# Shaping a helical minibinder against a DUF2190 family protein

The starting design is a 77-residue minibinder with two helices joined by a loop. Modelled with its target, a DUF2190 family protein from Bacillales, it settles into no reliable position. All structures and effects on binding described here are computed, not measured.

Target sequence: MATYVNLDKIKATAHIESIVANVDLQNGQFLELGALQADGEARLATPSGDVTKGLVFHASVPLTYEDRTNELDFVLKAGKEGRAYVLETGNTISISESAVSGGAKKGDKVVPAPTGFAKATEAVTGLHGDVIDIEVNAIAGKMVVIRITA

Starting design: QTPLEQLRKYQRRFRQFRQQFNEFLRYYRRARRRYRRPSRIMRQARLRHDDYQYNERNYQRNLEYLRYQYYLAKLAQ

Folding the sequences together gives this model.
Amino acid sequence: MATYVNLDKIKATAHIESIVANVDLQNGQFLELGALQADGEARLATPSGDVTKGLVFHASVPLTYEDRTNELDFVLKAGKEGRAYVLETGNTISISESAVSGGAKKGDKVVPAPTGFAKATEAVTGLHGDVIDIEVNAIAGKMVVIRITA
Amino acid sequence: QTPLEQLRKYQRRFRQFRQQFNEFLRYYRRARRRYRRPSRIMRQARLRHDDYQYNERNYQRNLEYLRYQYYLAKLAQ
């Protein structure tokens, strides 16, 4: 199943990057930005958990949709333009439990990973999150609610 | 957590989301008046607007689900 992301609390002036990748992307992946593409807008994006690189968070809205398919089948195909957010301190997002490795629970710290988040096992520096809730979502099932520190 | 507690908590989160969306809508309306043709600023604003609308639908669907779960729990009593 594809990763589900909900942008619970994001500023009205949030910075969005247009991105394209050489691989298929799931929502909820962290990305490093690379070269500006020929259109002068999108940047090459590569999955990464390296917080020393200016990471962005992949959160595209499904652009193609049929009544019998749901958001849990969404994949940003390689070569297609998507969008990613520059996360800021105080932002809140919800993400599928399956995209948080290590079994996160309320009170845990999480860090960026190429596939989403990972439960922190060491002291955190730079971009990270605090799990503030675990909830059930009608679309995606169990969701991890994360408050960002950047 | 009880179904009612889950519903109440999620309603509170939806209200917080709606505050952010309403603030964005004020910004969005101003941007549309100022930038009447395609521009990078308007492209960014439209992308954010799409994201807010999508997330609003997700909140509404989950609220319908949580209300139904609460209704079922009431019937089981």

Each trial modifies the baseline, meaning the best design so far, and is compared with it. Substitutions are always in the binder.

## 1. Asn55→Leu and Tyr59→Ala

Asn55→Leu and Tyr59→Ala, both in helix 2, are together predicted to be harmful and are dropped. The binder cannot be placed reliably before or after, so no contacts explain the result.

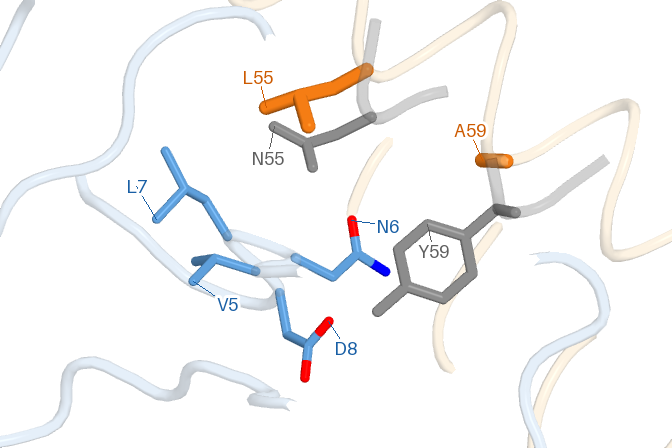
Asn55→Leu and Tyr59→Ala, with old side chains in gray, new ones in orange, and target Asn6, Leu7 and Asp8 in blue. Each close-up shows one of several predicted models, with close polar atoms joined by dashes; a bond that most other predictions lack is treated as absent in the text.

## 2. Gln20→Asn, Tyr65→Trp and Gln69→Arg

With Gln20→Asn in helix 1 and Tyr65→Trp and Gln69→Arg in helix 2, predicted affinity increases, giving a new baseline. The binder now has a defined position. Trp65 lies against target Val136 and Ala138, Asn20 grazes target Asp8, Lys9 and Ile10, and Arg69 has no lasting partner. A broad indole plausibly suits the nonpolar patch, although its contribution is not isolated.

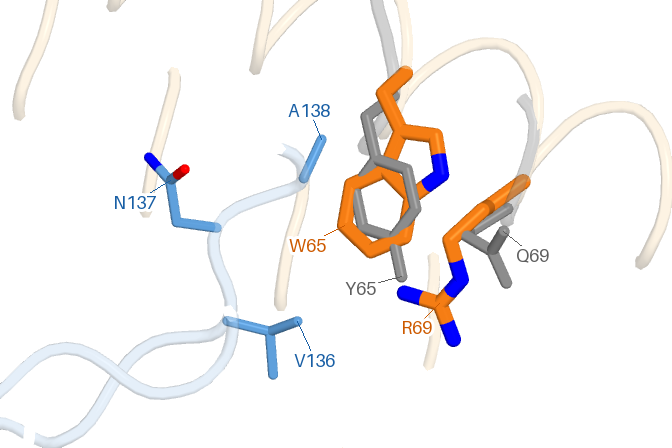
Tyr65→Trp and Gln69→Arg, shown with target Val136, Asn137 and Ala138.

## 3. Arg13→Met and Tyr59→Phe

Arg13→Met in helix 1 and Tyr59→Phe in helix 2 are predicted to be very harmful and are rejected. In the baseline, Arg13 forms salt bridges with target Asp8 and Glu135 and a hydrogen bond to target Ser94, while Tyr59 also bonds to that aspartate. Removing both the charge and the hydroxyl may leave this acidic site unsatisfied, and the binder's placement becomes uncertain.

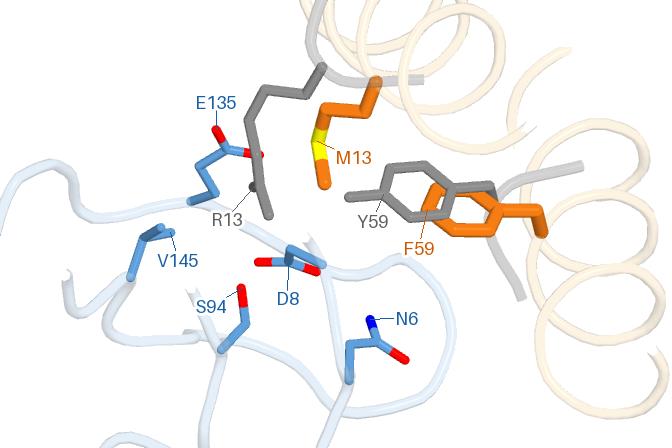
Arg13→Met and Tyr59→Phe, shown with target Asp8, Ser94 and Glu135.

## 4. Arg48→Tyr

Arg48→Tyr in helix 2 sharply decreases predicted affinity, so arginine stays. Arg48 hydrogen-bonds to the backbone of target Ala12 and Ala14 and rests against target Thr13 and Ile16. The variant has no dependable binding mode, perhaps because a rigid ring cannot fit along this loop as a flexible chain does.

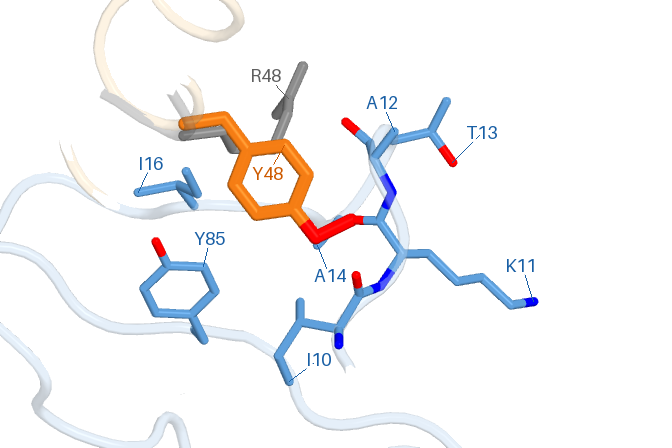
Arg48→Tyr beside target Ala12, Thr13, Ala14 and Ile16.

## 5. Asn58→Tyr

Asn58→Tyr, in helix 2, is predicted to be harmful and is not kept. The small amide of Asn58 hydrogen-bonds to target Tyr4 and Asn6. Tyrosine is probably too long to reproduce that geometry, and the complex becomes poorly defined.

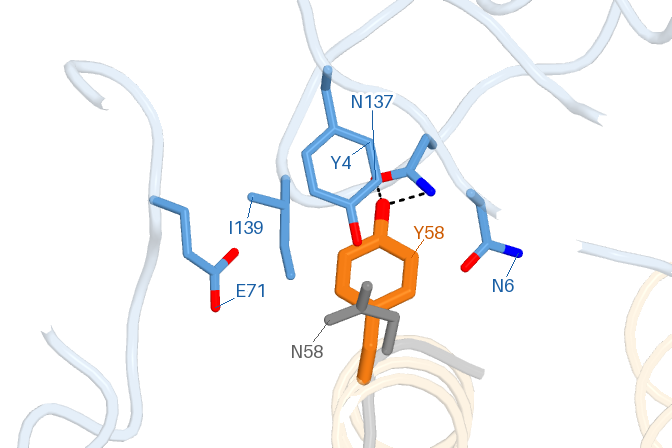
Asn58→Tyr among target Tyr4, Asn6, Glu71 and Ile139.

## 6. Asn20→Gln and Tyr54→Trp

When Asn20→Gln in helix 1 accompanies Tyr54→Trp in helix 2, predicted affinity decreases and the baseline stands. Asn20 only brushes the target, whereas Tyr54 sits against target Val61, Pro62 and Glu71. The larger ring may fit badly there, but the variant cannot be placed reliably and either substitution could be responsible.

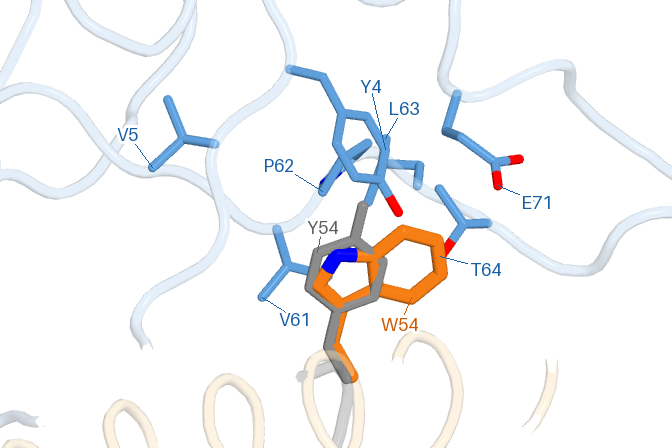
Tyr54→Trp beside target Val61, Pro62 and Glu71.

## 7. Phe17→Arg and Arg43→His

Phe17→Arg in helix 1 and Arg43→His in helix 2 are predicted to be harmful, and neither is retained. Phe17 lightly touches target Leu7 and Asp8, while Arg43 hydrogen-bonds to target Ser18 and forms a salt bridge with target Glu81. Shorter, mostly neutral histidine would probably miss these partners, though the variant's position is too uncertain to tell.

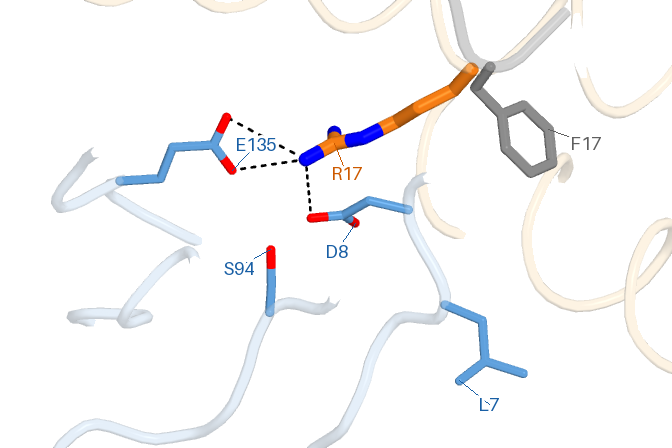
Phe17→Arg, shown with target Leu7, Asp8, Ser94 and Glu135.

## 8. Arg13→Lys and Tyr52→Gln

Arg13→Lys in helix 1 and Tyr52→Gln in helix 2 are predicted to be very helpful, and both enter the baseline. Lys13 preserves the salt bridges to target Asp8 and Glu135 and the bond to target Ser94. Gln52 still touches target Ile10 but lacks tyrosine's bond to its backbone.

Binder Asn20 now bonds to that backbone, and binder Phe24 meets target Ile10 and Lys11. Some helix 2 contacts lapse, including the salt bridge from binder Asp50 to target Arg83. The gain may reflect closer seating of helix 1, with neither substitution separately accountable.

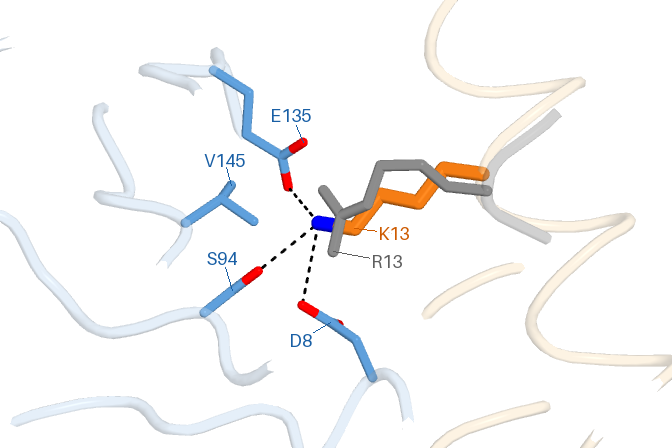
Arg13→Lys among target Asp8, Ser94, Glu135 and Val145.

## 9. Gln6→Leu, Gln44→Asp, Arg48→Leu and Arg57→Gln

Combining Gln6→Leu in helix 1 with Gln44→Asp, Arg48→Leu and Arg57→Gln in helix 2 greatly decreases predicted affinity, and the set is discarded. In the baseline, Gln6 touches target Val136, Gln44 and Arg48 bond to the target backbone at Ile16 and at Ala12 and Ala14 respectively, and Arg57 makes no persistent contact. The variant lacks a clear binding mode, leaving the cause unresolved.

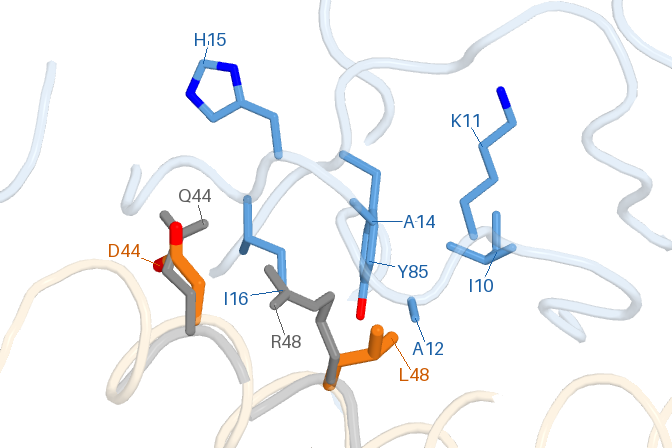
Arg48→Leu and Gln44→Asp, shown with target Ala12, Ala14, Ile16 and Tyr85.

## 10. Phe17→Leu, Tyr27→Phe and Tyr54→Phe

Phe17→Leu and Tyr27→Phe in helix 1, with Tyr54→Phe in helix 2, are predicted to be very harmful, leaving the baseline unchanged. Leu17 loses phenylalanine's contact with target Asp8, while Phe27 stays against target Ala12 and Thr13. Phe54 keeps its neighbours and adds target Leu63, but has no hydroxyl to bond to target Glu71. The losses at binder positions 17 and 54 are both plausible causes.

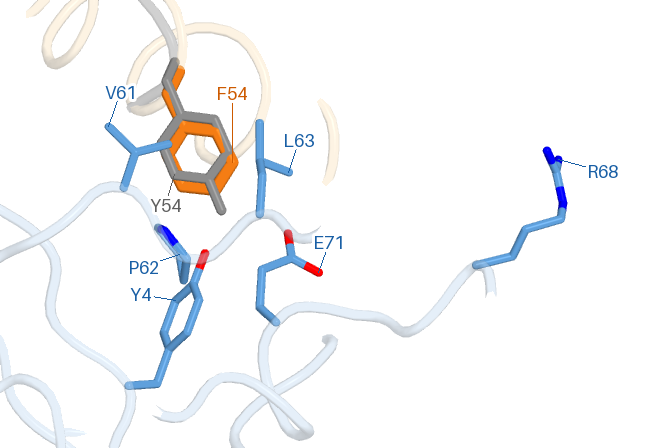
Tyr54→Phe beside target Val61, Pro62, Leu63 and Glu71.

## 11. Gln6→Pro, Asn20→Ser, Asn58→Phe and Trp65→Tyr

With Gln6→Pro and Asn20→Ser in helix 1 and Asn58→Phe and Trp65→Tyr in helix 2, predicted affinity decreases steeply, so none is kept. Pro6 loses target Val136 and may disturb the helix. Ser20 no longer bonds to the backbone of target Ile10. Phe58 touches more of the target but cannot hydrogen-bond to its Tyr4, and Tyr65 keeps only Ala138 of the target patch that tryptophan covers. These losses may add up.

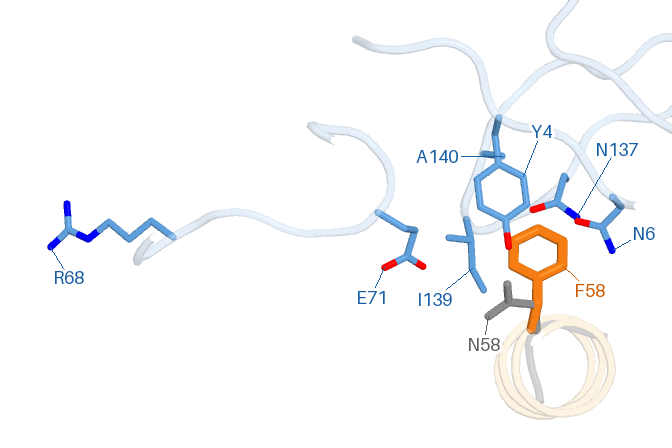
Asn58→Phe among target Tyr4, Asn6, Asn137 and Ile139.

## 12. Gln44→Asp

On its own, Gln44→Asp in helix 2 is predicted to be helpful and is carried forward. Asp44 remains against target Ile16, here without glutamine's backbone bond. Binder Leu47 regains contact with target Ile16, binder Gln52 bonds to the backbone of target Leu7, and binder Tyr59 meets target Asn6. The shorter side chain may let helix 2 settle better, a benefit that the group in trial 9 does not reveal.

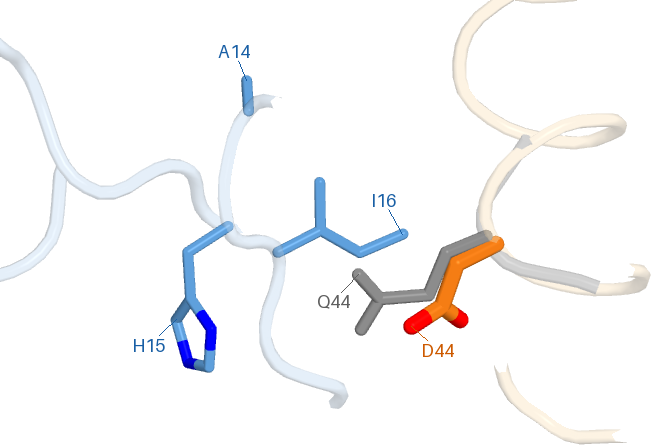
Gln44→Asp beside target Ala14, His15 and Ile16.

## 13. Leu47→Phe and Arg61→Met

The helix 2 pair Leu47→Phe and Arg61→Met is predicted to be very harmful and is rejected. Leu47 lies against target Ile16 and Arg83, while Arg61 forms a salt bridge with target Glu71 and touches target Ile139. Losing that charge pair could explain why the binder no longer holds a defined position, although the new ring may contribute.

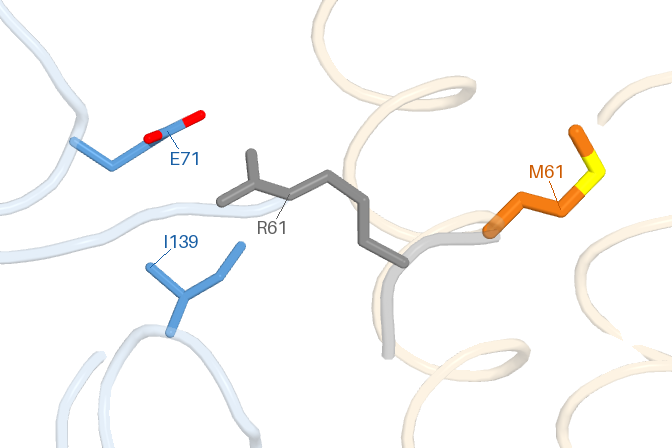
Arg61→Met, with the variant laid onto the earlier design's pose, beside target Glu71 and Ile139.

## 14. Phe24→Gln and Arg48→Leu

After Phe24→Gln in helix 1 and Arg48→Leu in helix 2, predicted affinity increases, and the pair joins the baseline. Gln24 keeps contact with target Ala12 and adds a hydrogen bond to the backbone of target Ile10. Leu48 gives up arginine's backbone bonds and nestles against target Ile10, Ala12 and Tyr85. Binder Arg43 also gains bonds to target Ile16 and Ser18.

Arginine is therefore dispensable at position 48 in this setting. The site seems to accept an aliphatic chain more readily than the ring of trial 4, though trial 9 suggests that accompanying substitutions matter.

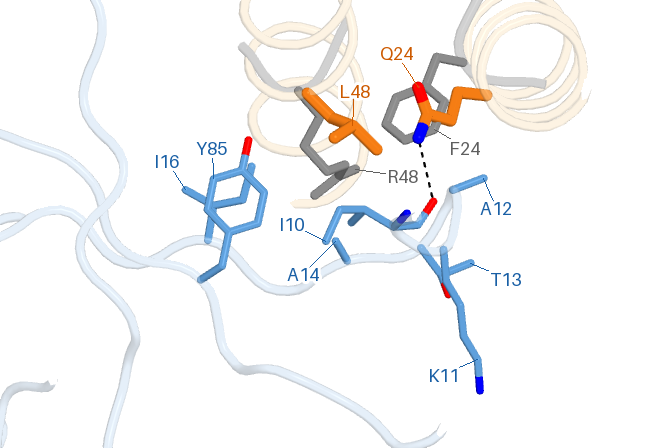
Arg48→Leu and Phe24→Gln around target Ile10, Ala12 and Tyr85.

## 15. Arg36→Pro, Leu47→Trp, Gln53→Met and Tyr59→Met

Arg36→Pro in the loop, with Leu47→Trp, Gln53→Met and Tyr59→Met in helix 2, is predicted to be helpful, and all are adopted. Trp47 spans target Ile16, Ser18 and Arg83 and gains a backbone hydrogen bond with that arginine. Met59 trades tyrosine's bond to target Asp8 for contact with target Asn6. Binder positions 36 and 53 have no stable partner before or after. The indole's wider reach is a plausible, unproven source of the gain.

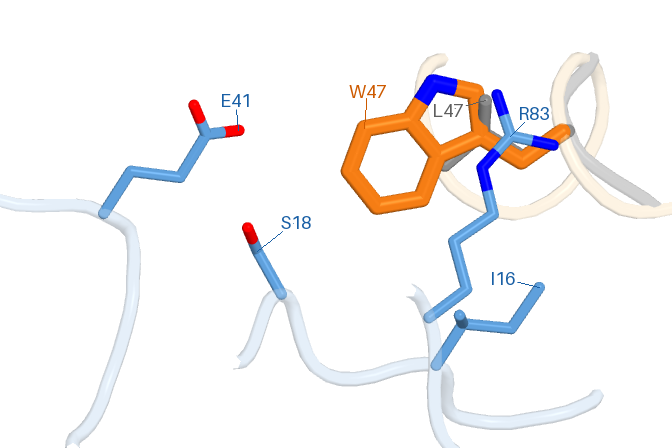
Leu47→Trp beside target Ile16, Ser18, Glu41 and Arg83.

## 16. Glu23→Asp and Asp44→Lys

Glu23→Asp in helix 1 and Asp44→Lys in helix 2 decrease predicted affinity and are dropped. Their own contacts do not explain why: binder residue 23 still skims target Ala12, and Lys44 touches target Ile16 and bonds to its backbone, as Asp44 now does. The effect may be indirect, since binder Arg43, Trp47 and Tyr54 lose hydrogen bonds to target Ile16, Arg83 and Glu71, respectively.

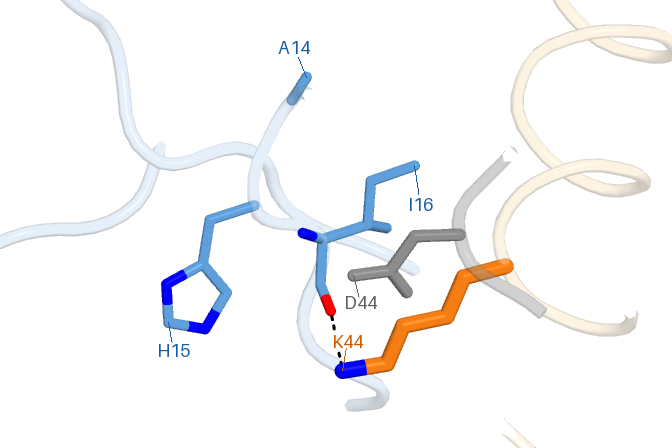
Asp44→Lys beside target Ala14, His15 and Ile16.

## 17. Lys9→Asn

Lys9→Asn in helix 1 is predicted to be harmless but brings no clear gain, so lysine stays. The salt bridge to target Asp133 disappears, as do the contacts of binder Tyr54 with target Glu71, while binder Asn62 gains a bond to the backbone of target Val136. Either the salt bridge contributes little or the rearrangement compensates.

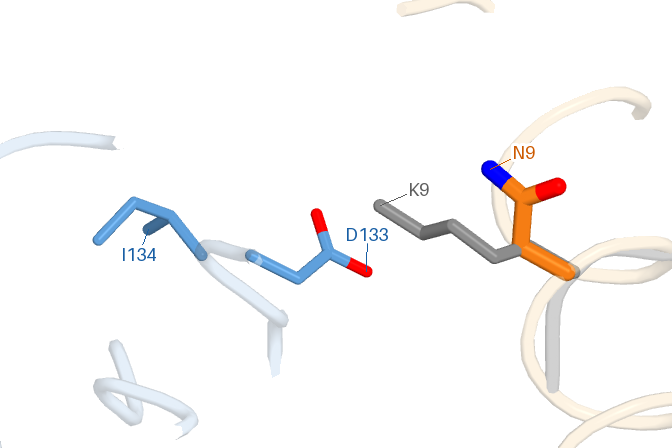
Lys9→Asn, shown with target Asp133 and Ile134.

## 18. Lys13→Ala and Phe17→Leu

With Lys13→Ala and Phe17→Leu in helix 1, predicted affinity decreases greatly and the baseline is retained. Alanine cannot replace lysine's bonds to target Asp8, Glu135 and Ser94, and leucine removes the ring lying against that aspartate. The binder's placement becomes unreliable. As in trial 3, lost charge is a likely cause, but Phe17→Leu also features in the large decline of trial 10.

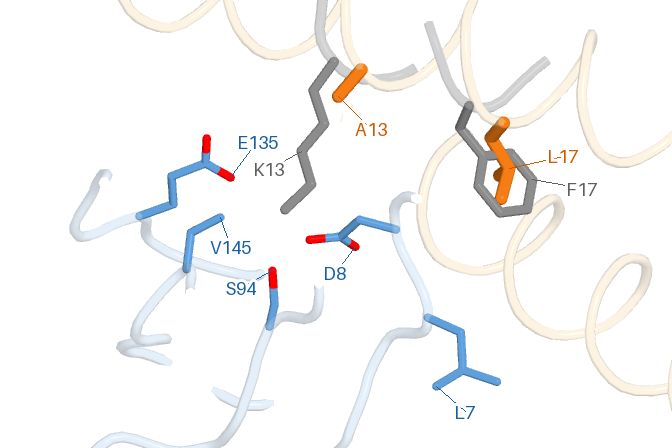
Lys13→Ala and Phe17→Leu, shown with target Asp8, Ser94 and Glu135.

## What the target wants from a binder

The best design overall comes from trial 15. It has a well-defined modelled interface and is predicted to bind far better than the starting design.

Final design: QTPLEQLRKYQRKFRQFRQNFNEQLRYYRRARRRYPRPSRIMRDARWLHDDQMYNERNMQRNLEWLRYRYYLAKLAQ

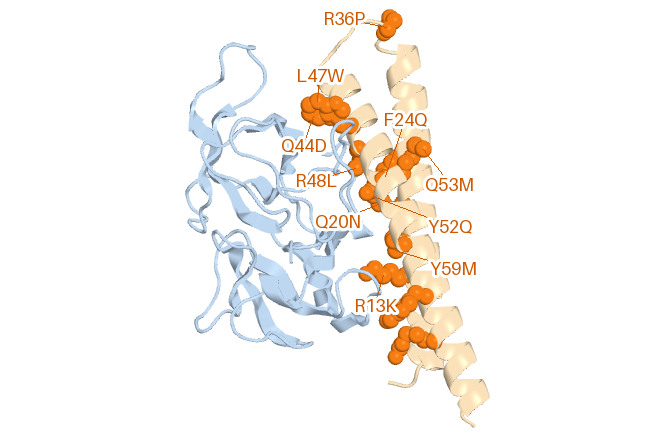
The final complex, with the target in pale blue, the binder in pale orange, and side chains that differ from the start as orange spheres.

On helix 1, the predictions favor a positive charge at position 13, lysine in the best design, between target Asp8 and Glu135, with phenylalanine nearby at 17. Amides at binder positions 20 and 24 suit the backbone of target Ile10.

On helix 2, they favor aspartate at 44 and tryptophan at 47 beside target Ile16, leucine at 48 against target Ile10 and Tyr85, and tryptophan at 65 across target Val136 to Ala138. Between these patches lies a polar network: binder Asp51 pairs with target Arg83, binder Tyr54, Asn58 and Arg61 converge on target Glu71, and that asparagine also bonds to target Tyr4.

The predictions argue most directly against tyrosine at binder positions 48 and 58. They also disfavor designs that neutralize 13 or 61, replace Phe17 or Tyr54, shrink Trp65 or put lysine at 44. These latter cautions, like most of the preferences, rest on grouped substitutions and are less certain for any single residue.